Target: the bacterial hydrogenase maturation nickel metallochaperone HypA.

Target sequence: MHELSIAHEIVETVRRYLPTGETKPVKRVSLRVGALNRLTPDSLRFCFEAASRGTVVEGAKLDIEETSGDEIRVVEFDLDDRSFP

Starting binder sequence: QASLSFMRFAENVIRRLKELADQDISEKFREIVVSAIAELAILLKREFRKAKRRRDKESVKRYREIIKEAYEVAKKFTDNPDLLEFFRKILEEQ

In silico complex, binder last:
Amino acid sequence: MHELSIAHEIVETVRRYLPTGETKPVKRVSLRVGALNRLTPDSLRFCFEAASRGTVVEGAKLDIEETSGDEIRVVEFDLDDRSFP
Amino acid sequence: QASLSFMRFAENVIRRLKELADQDISEKFREIVVSAIAELAILLKREFRKAKRRRDKESVKRYREIIKEAYEVAKKFTDNPDLLEFFRKILEEQ
């Protein structure tokens, strides 16, 4: 089972792309996962939720698109834009 | 720095597990949780042993504490003897 390790890598990948000092929470992380990885989406979502605690990624929704092959790729992520009510 | 990042990651996972231990969860979700704990145990063992090989006494002490916490929370989700013995063997290491 590799879902926890992958969740950790996803969180680190998002953190690497954010500017130092970014304070807006990440709202959503979009992920493409190839079927050959044999990952369970429910397990990956739990592991991601757990791994994200205490980080800027906390509370983000993990949106998983299953594809063929062996890719695991963060496609995009959205910040929680509360610029105004 | 990488080591501190992993310690924080593990502590965050354990904190979530402690919260979840107080909740009524389905058997299917419990299996997911136990699988995550098993993976966490393997990762913690790896990092603990790496710290010992580089003679990093502070990290060894901290990883032992984290592994103890993971063991205590694992017992709240499962009585699987293989997983619990896996934790006990790690904690007996010097």

All structures and binding effects here are computed, not measured, and may be mistaken.

## Step 1: F9->M

Binder F9, in helix 1, packs against target L4, H8 and A51. The predicted affinity of F9->M comes out ahead of the starting design, and the variant becomes the incumbent. Methionine keeps the same partners, so the contacts do not explain the gain; a flexible chain may fit better than a rigid ring.

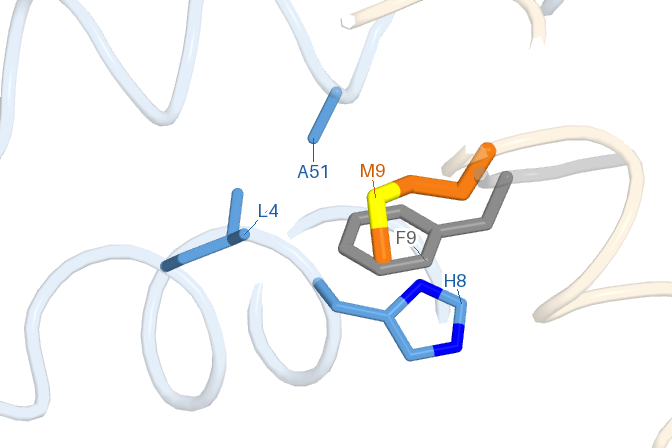
F9->M beside target L4, H8 and A51, with the old side chain gray, the new one orange and target residues blue. Here and below, any dashes link polar atoms that lie close in one sampled model; the text counts only contacts that most of the models share.

## Step 2: L17->F + L43->M

Binder L17 grazes target F46, and L43, in helix 2, rests on target L4. With the incumbent as the baseline, the pair lowers predicted affinity. F17 packs against F46 and M43 adds target S5, so extra contact does not ensure a gain. Either mutation could be responsible.

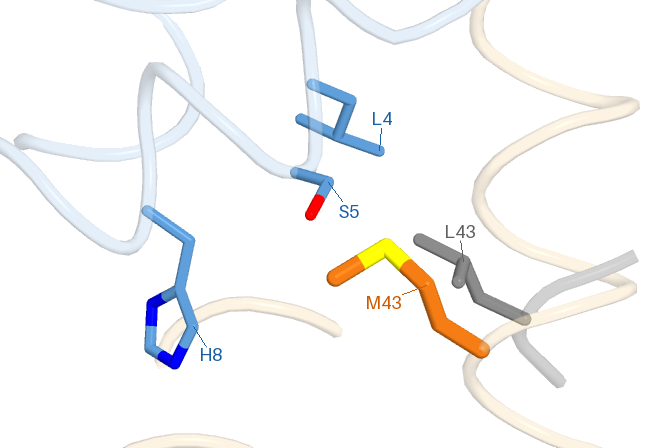
L43->M with target L4, S5 and H8.

## Step 3: V33->A

Binder V33, in helix 2, packs against target F46. With V33->A, binding is expected to decrease. Alanine has no steady target contact, and a new salt bridge from binder K28 to target D42 apparently cannot replace the hydrophobic cover on F46.

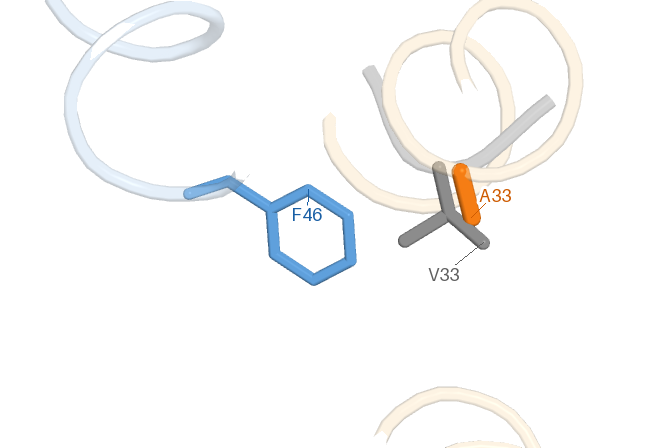
V33->A with target F46.

## Step 4: R16->E

Binder R16 lies against target E49, A50 and R53, forming a salt bridge with E49 despite the nearby positive charge of R53. When R16->E is introduced, predicted affinity falls. The binder adopts another pose, with E16 hydrogen-bonding to the backbone of target E3, L4 and S5. Repulsion from E49 plausibly disfavors the original arrangement.

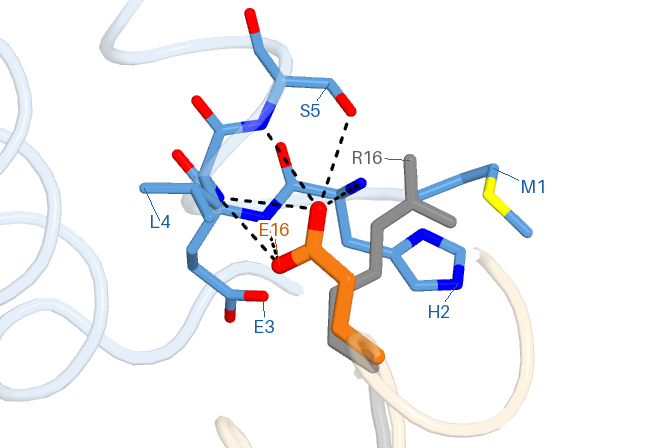
R16->E with target M1 through S5, the incumbent superimposed on the variant's pose.

## Step 5: V13->A

Binder V13 packs against target A50. For V13->A, modelled affinity is lower than the incumbent's. Alanine still touches A50, but binder R16 no longer does, suggesting that valine's bulk supports the surrounding packing.

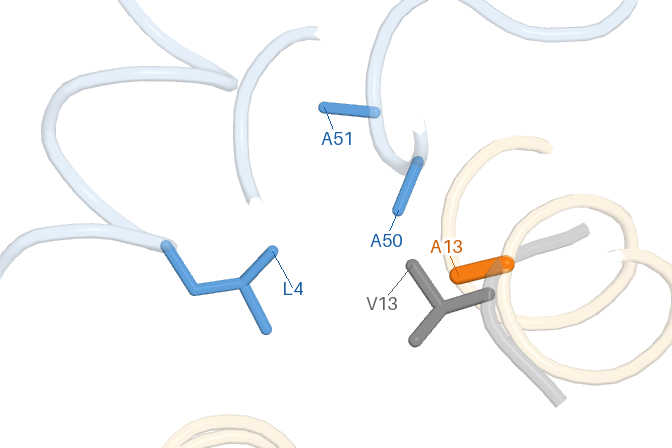
V13->A with target L4, A50 and A51.

## Step 6: S5->G + R16->K

Binder S5 hydrogen-bonds to target E12, and R16 pairs with target E49. The variant's predicted affinity comes out behind the incumbent's. G5 loses the hydrogen bond and only brushes target H8. K16 keeps the salt bridge and packs on target F46 and A50, but no longer on E49 or R53. Either loss may matter, as may glycine's tendency to loosen helices.

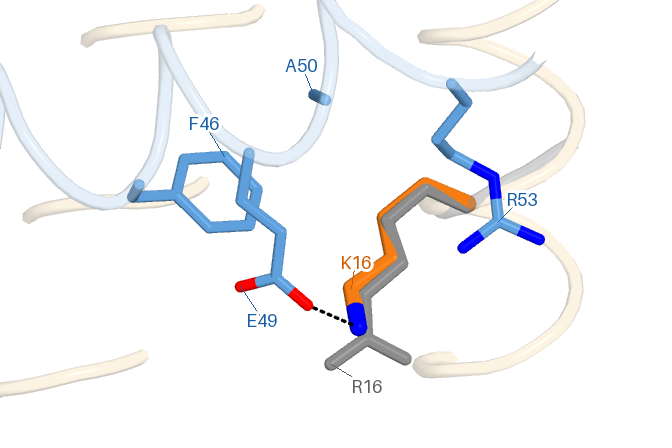
R16->K with target F46, E49, A50 and R53.

## Step 7: E39->R

Binder E39, in helix 2, packs against target H2 and L4 and hydrogen-bonds to the backbone of E3, L4 and S5 and to the S5 side chain. E39->R sharply lowers predicted affinity. The pose changes, taking R39 to target F46 and E49. A carboxylate suits the exposed backbone NH groups at the start of a helix, and arginine probably cannot take over this capping role.

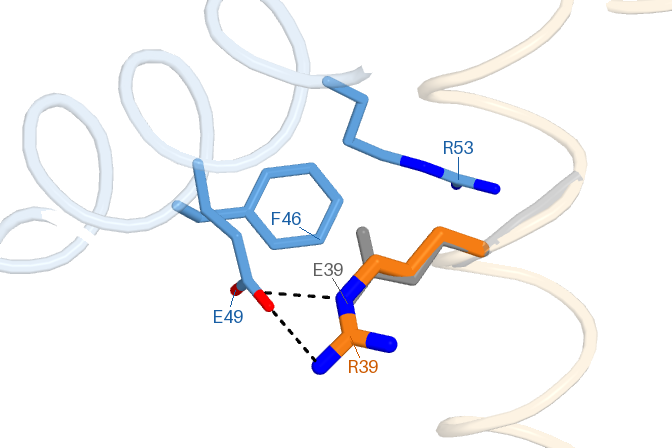
E39->R with target F46, E49 and R53, the incumbent superimposed on the variant's pose.

## Step 8: N12->D + V13->L

Binder N12 packs against target R53 and hydrogen-bonds to its backbone, while V13 sits on target A50. With both mutations, binding is expected to decrease greatly. D12 loses the hydrogen bond and scarcely reaches A50 or R53. L13 adds target L4 and F46, but binder R16 leaves A50. Crowding by leucine is plausible, although neither mutation is isolated.

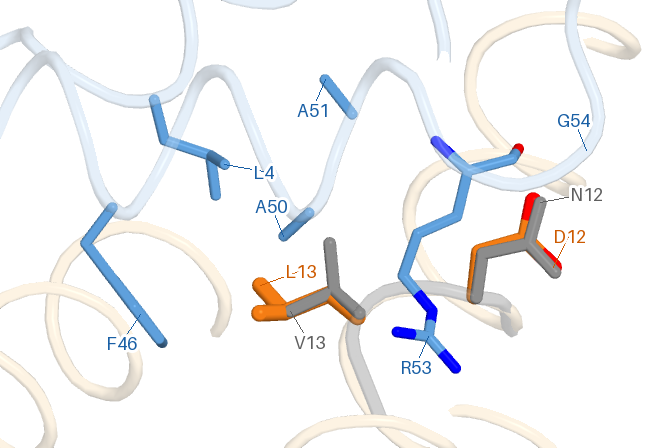
N12->D + V13->L with target L4, F46, A50, A51, R53 and G54.

## Step 9: V13->I + L43->Q

Binder V13 and L43 make nonpolar contacts with target A50 and L4, respectively. When both are replaced, predicted affinity falls steeply. No reliable pose emerges, so contacts offer no explanation. Added bulk at 13 or a polar amide beside L4 could each contribute.

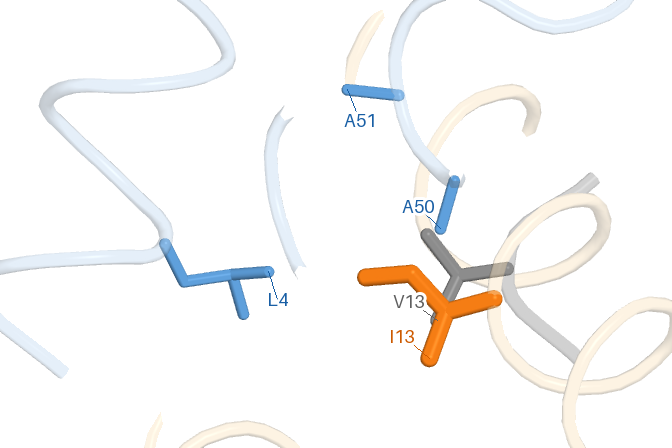
V13->I with target L4, A50 and A51.

## Step 10: N12->T + E39->P

Binder N12 bonds to the backbone of target R53, and E39 to that of target E3 through S5. Modelled affinity for this variant is far lower, and its placement is uncertain. Proline removes the carboxylate and may distort helix 2, but this step alone cannot assign the loss.

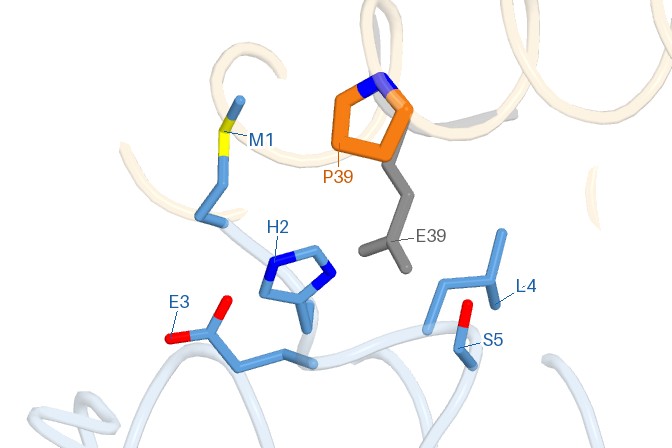
E39->P with target M1 through S5, the variant superimposed on the incumbent's pose.

## Step 11: N12->T

Binder N12, the contact to target R53, now changes alone. Predicted affinity comes out about even with the incumbent, which is retained. T12 packs against R53 without the hydrogen bond, and binder V13 gains target A51. The bond thus appears dispensable, which points to E39->P as the main cause in step 10.

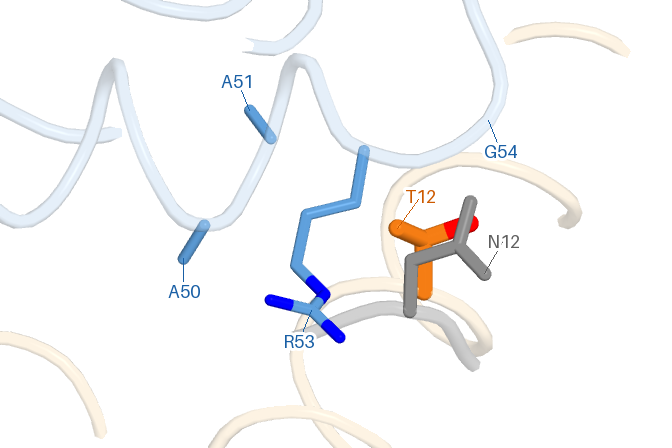
N12->T with target A50, A51, R53 and G54.

## Step 12: L40->I

Binder L40, in helix 2, packs against target L4. Relative to the incumbent, L40->I lowers predicted affinity. Isoleucine also contacts L4, leaving no evident cause; branching nearer the backbone may suit the helix or the local packing less well.

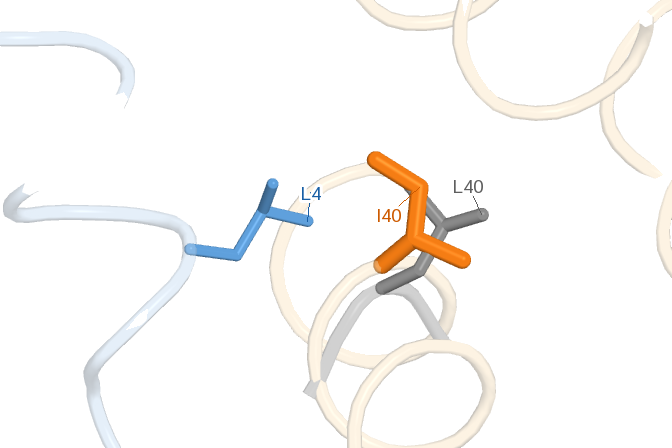
L40->I with target L4.

## Step 13: F6->Y + E39->D

Binder F6 lightly touches target H8, and E39 caps the target's first helix. With this pair, binding is expected to stay roughly level, and the incumbent stands. Y6 packs against H8. D39 keeps the backbone bonds to target E3 and L4 but loses those to S5. The shorter carboxylate seems adequate, although tyrosine could be offsetting a cost.

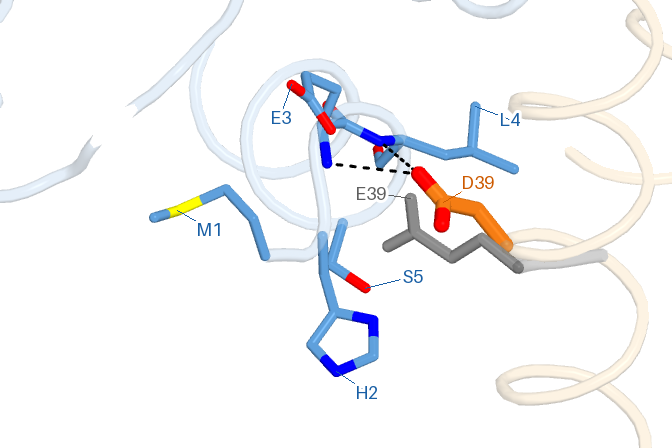
E39->D with target M1 through S5.

## Step 14: M9->I + L43->A

Binder M9 contacts target L4, H8 and A51, and L43 also meets L4. When these mutations go in, predicted affinity drops markedly. The complex cannot be modelled with confidence. Both shorten side chains around L4, which may leave it poorly covered.

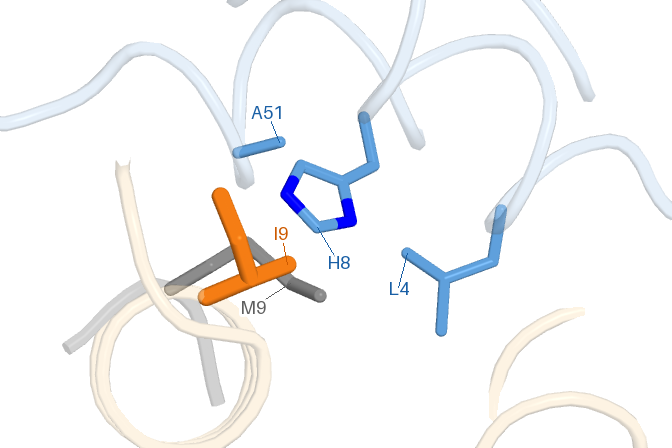
M9->I with target L4, H8 and A51.

## Step 15: R16->Q + L43->K

Binder R16 forms the salt bridge to target E49, and L43 lies against target L4. The variant's computed affinity is much lower. In a different pose, Q16 hydrogen-bonds to target E3, while K43 meets target F46 and pairs with E49. Losing the charge at 16 and adding one beside L4 could both disfavor the original pose.

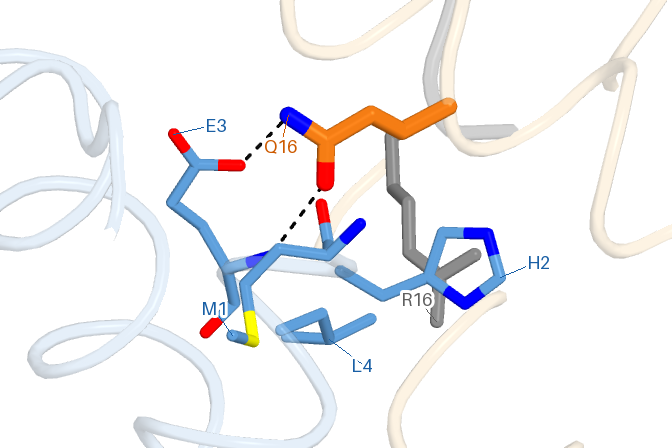
R16->Q with target M1 through L4, the incumbent superimposed on the variant's pose.

## Step 16: R16->L + I32->H

Binder R16 spans target E49, A50 and R53, while I32, in helix 2, packs against target D42, S43 and F46. Predicted affinity comes out far behind the incumbent's. L16 keeps the packing and adds F46 but cannot form the salt bridge, and H32 loses F46. Both losses are plausible contributors.

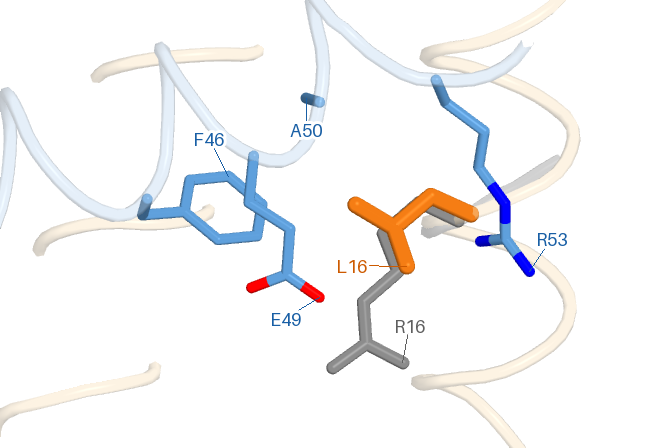
R16->L with target F46, E49, A50 and R53.

## Step 17: N12->A + L43->M

Binder N12 hydrogen-bonds to target R53, and L43 packs against target L4. Together the mutations raise predicted affinity, and both are carried forward. A12 still packs against R53, and M43 reaches both L4 and target S5. The gain comes even though binder E39 loses its bond to the S5 side chain and binder R8 approaches the like-charged target R15.

Alanine's helix preference or methionine's reach may help, but neither is isolated. The result suggests that L17->F was the liability in step 2.

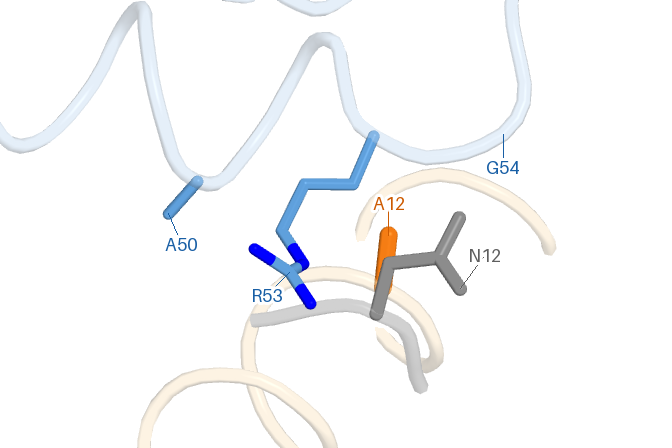
N12->A with target A50, R53 and G54.

## Step 18: K45->E + F77->L

Neither binder K45, in helix 2, nor F77, in helix 3, steadily contacts the target. With both mutations, binding is expected to increase, and the variant becomes the incumbent. The new residues also make no steady contact, so the interface does not explain the gain. Altered overall charge or internal packing might.

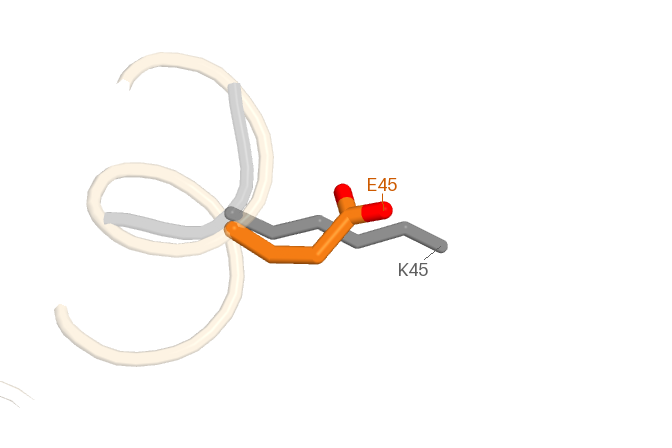
K45->E, with no target residue near enough to be drawn.

## Final design and what the predictions favor

The best design carries F9->M + N12->A + L43->M + K45->E + F77->L. It has a confidently modelled interface and is predicted to bind far better than the starting design.

Final binder sequence: QASLSFMRMAEAVIRRLKELADQDISEKFREIVVSAIAELAIMLEREFRKAKRRRDKESVKRYREIIKEAYEVAKKLTDNPDLLEFFRKILEEQ

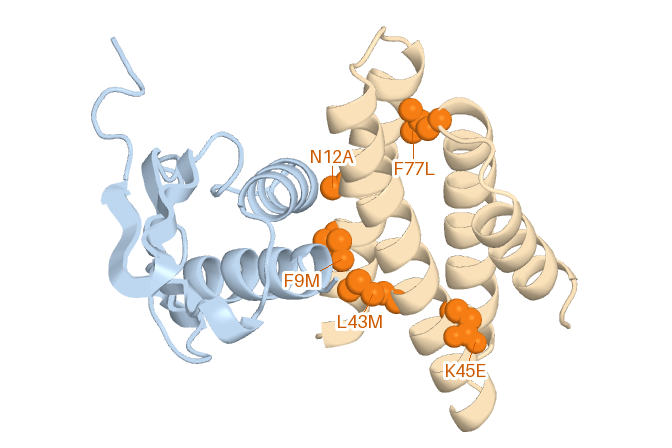
The final complex, with the target pale blue, the binder pale orange and side chains that differ from the start as orange spheres.

The predictions favor nonpolar cover over two target patches. Target L4 is met by binder M9, L40 and M43, with methionine preferred to phenylalanine at 9 and leucine to isoleucine at 40. Target F46 is covered by binder L20, F29, I32, V33 and A36, and shrinking V33 is costly. Beside target A50, valine at 13 fares best, although larger residues were tried only in pairs.

Two charged binder positions appear to anchor the pose: a carboxylate at 39 for the backbone of the target's first helix, and arginine at 16 for target E49. The hydrogen bond from binder S5 to target E12 and the salt bridge from binder E19 to target R53 are also retained, though neither was tested alone. Binder position 12 tolerates a small neutral residue without its hydrogen bond.

The predictions argue against reversing either anchor's charge or placing proline at 39 and, on the weaker evidence of paired mutations, against phenylalanine at 17 or polar or very small residues at 43.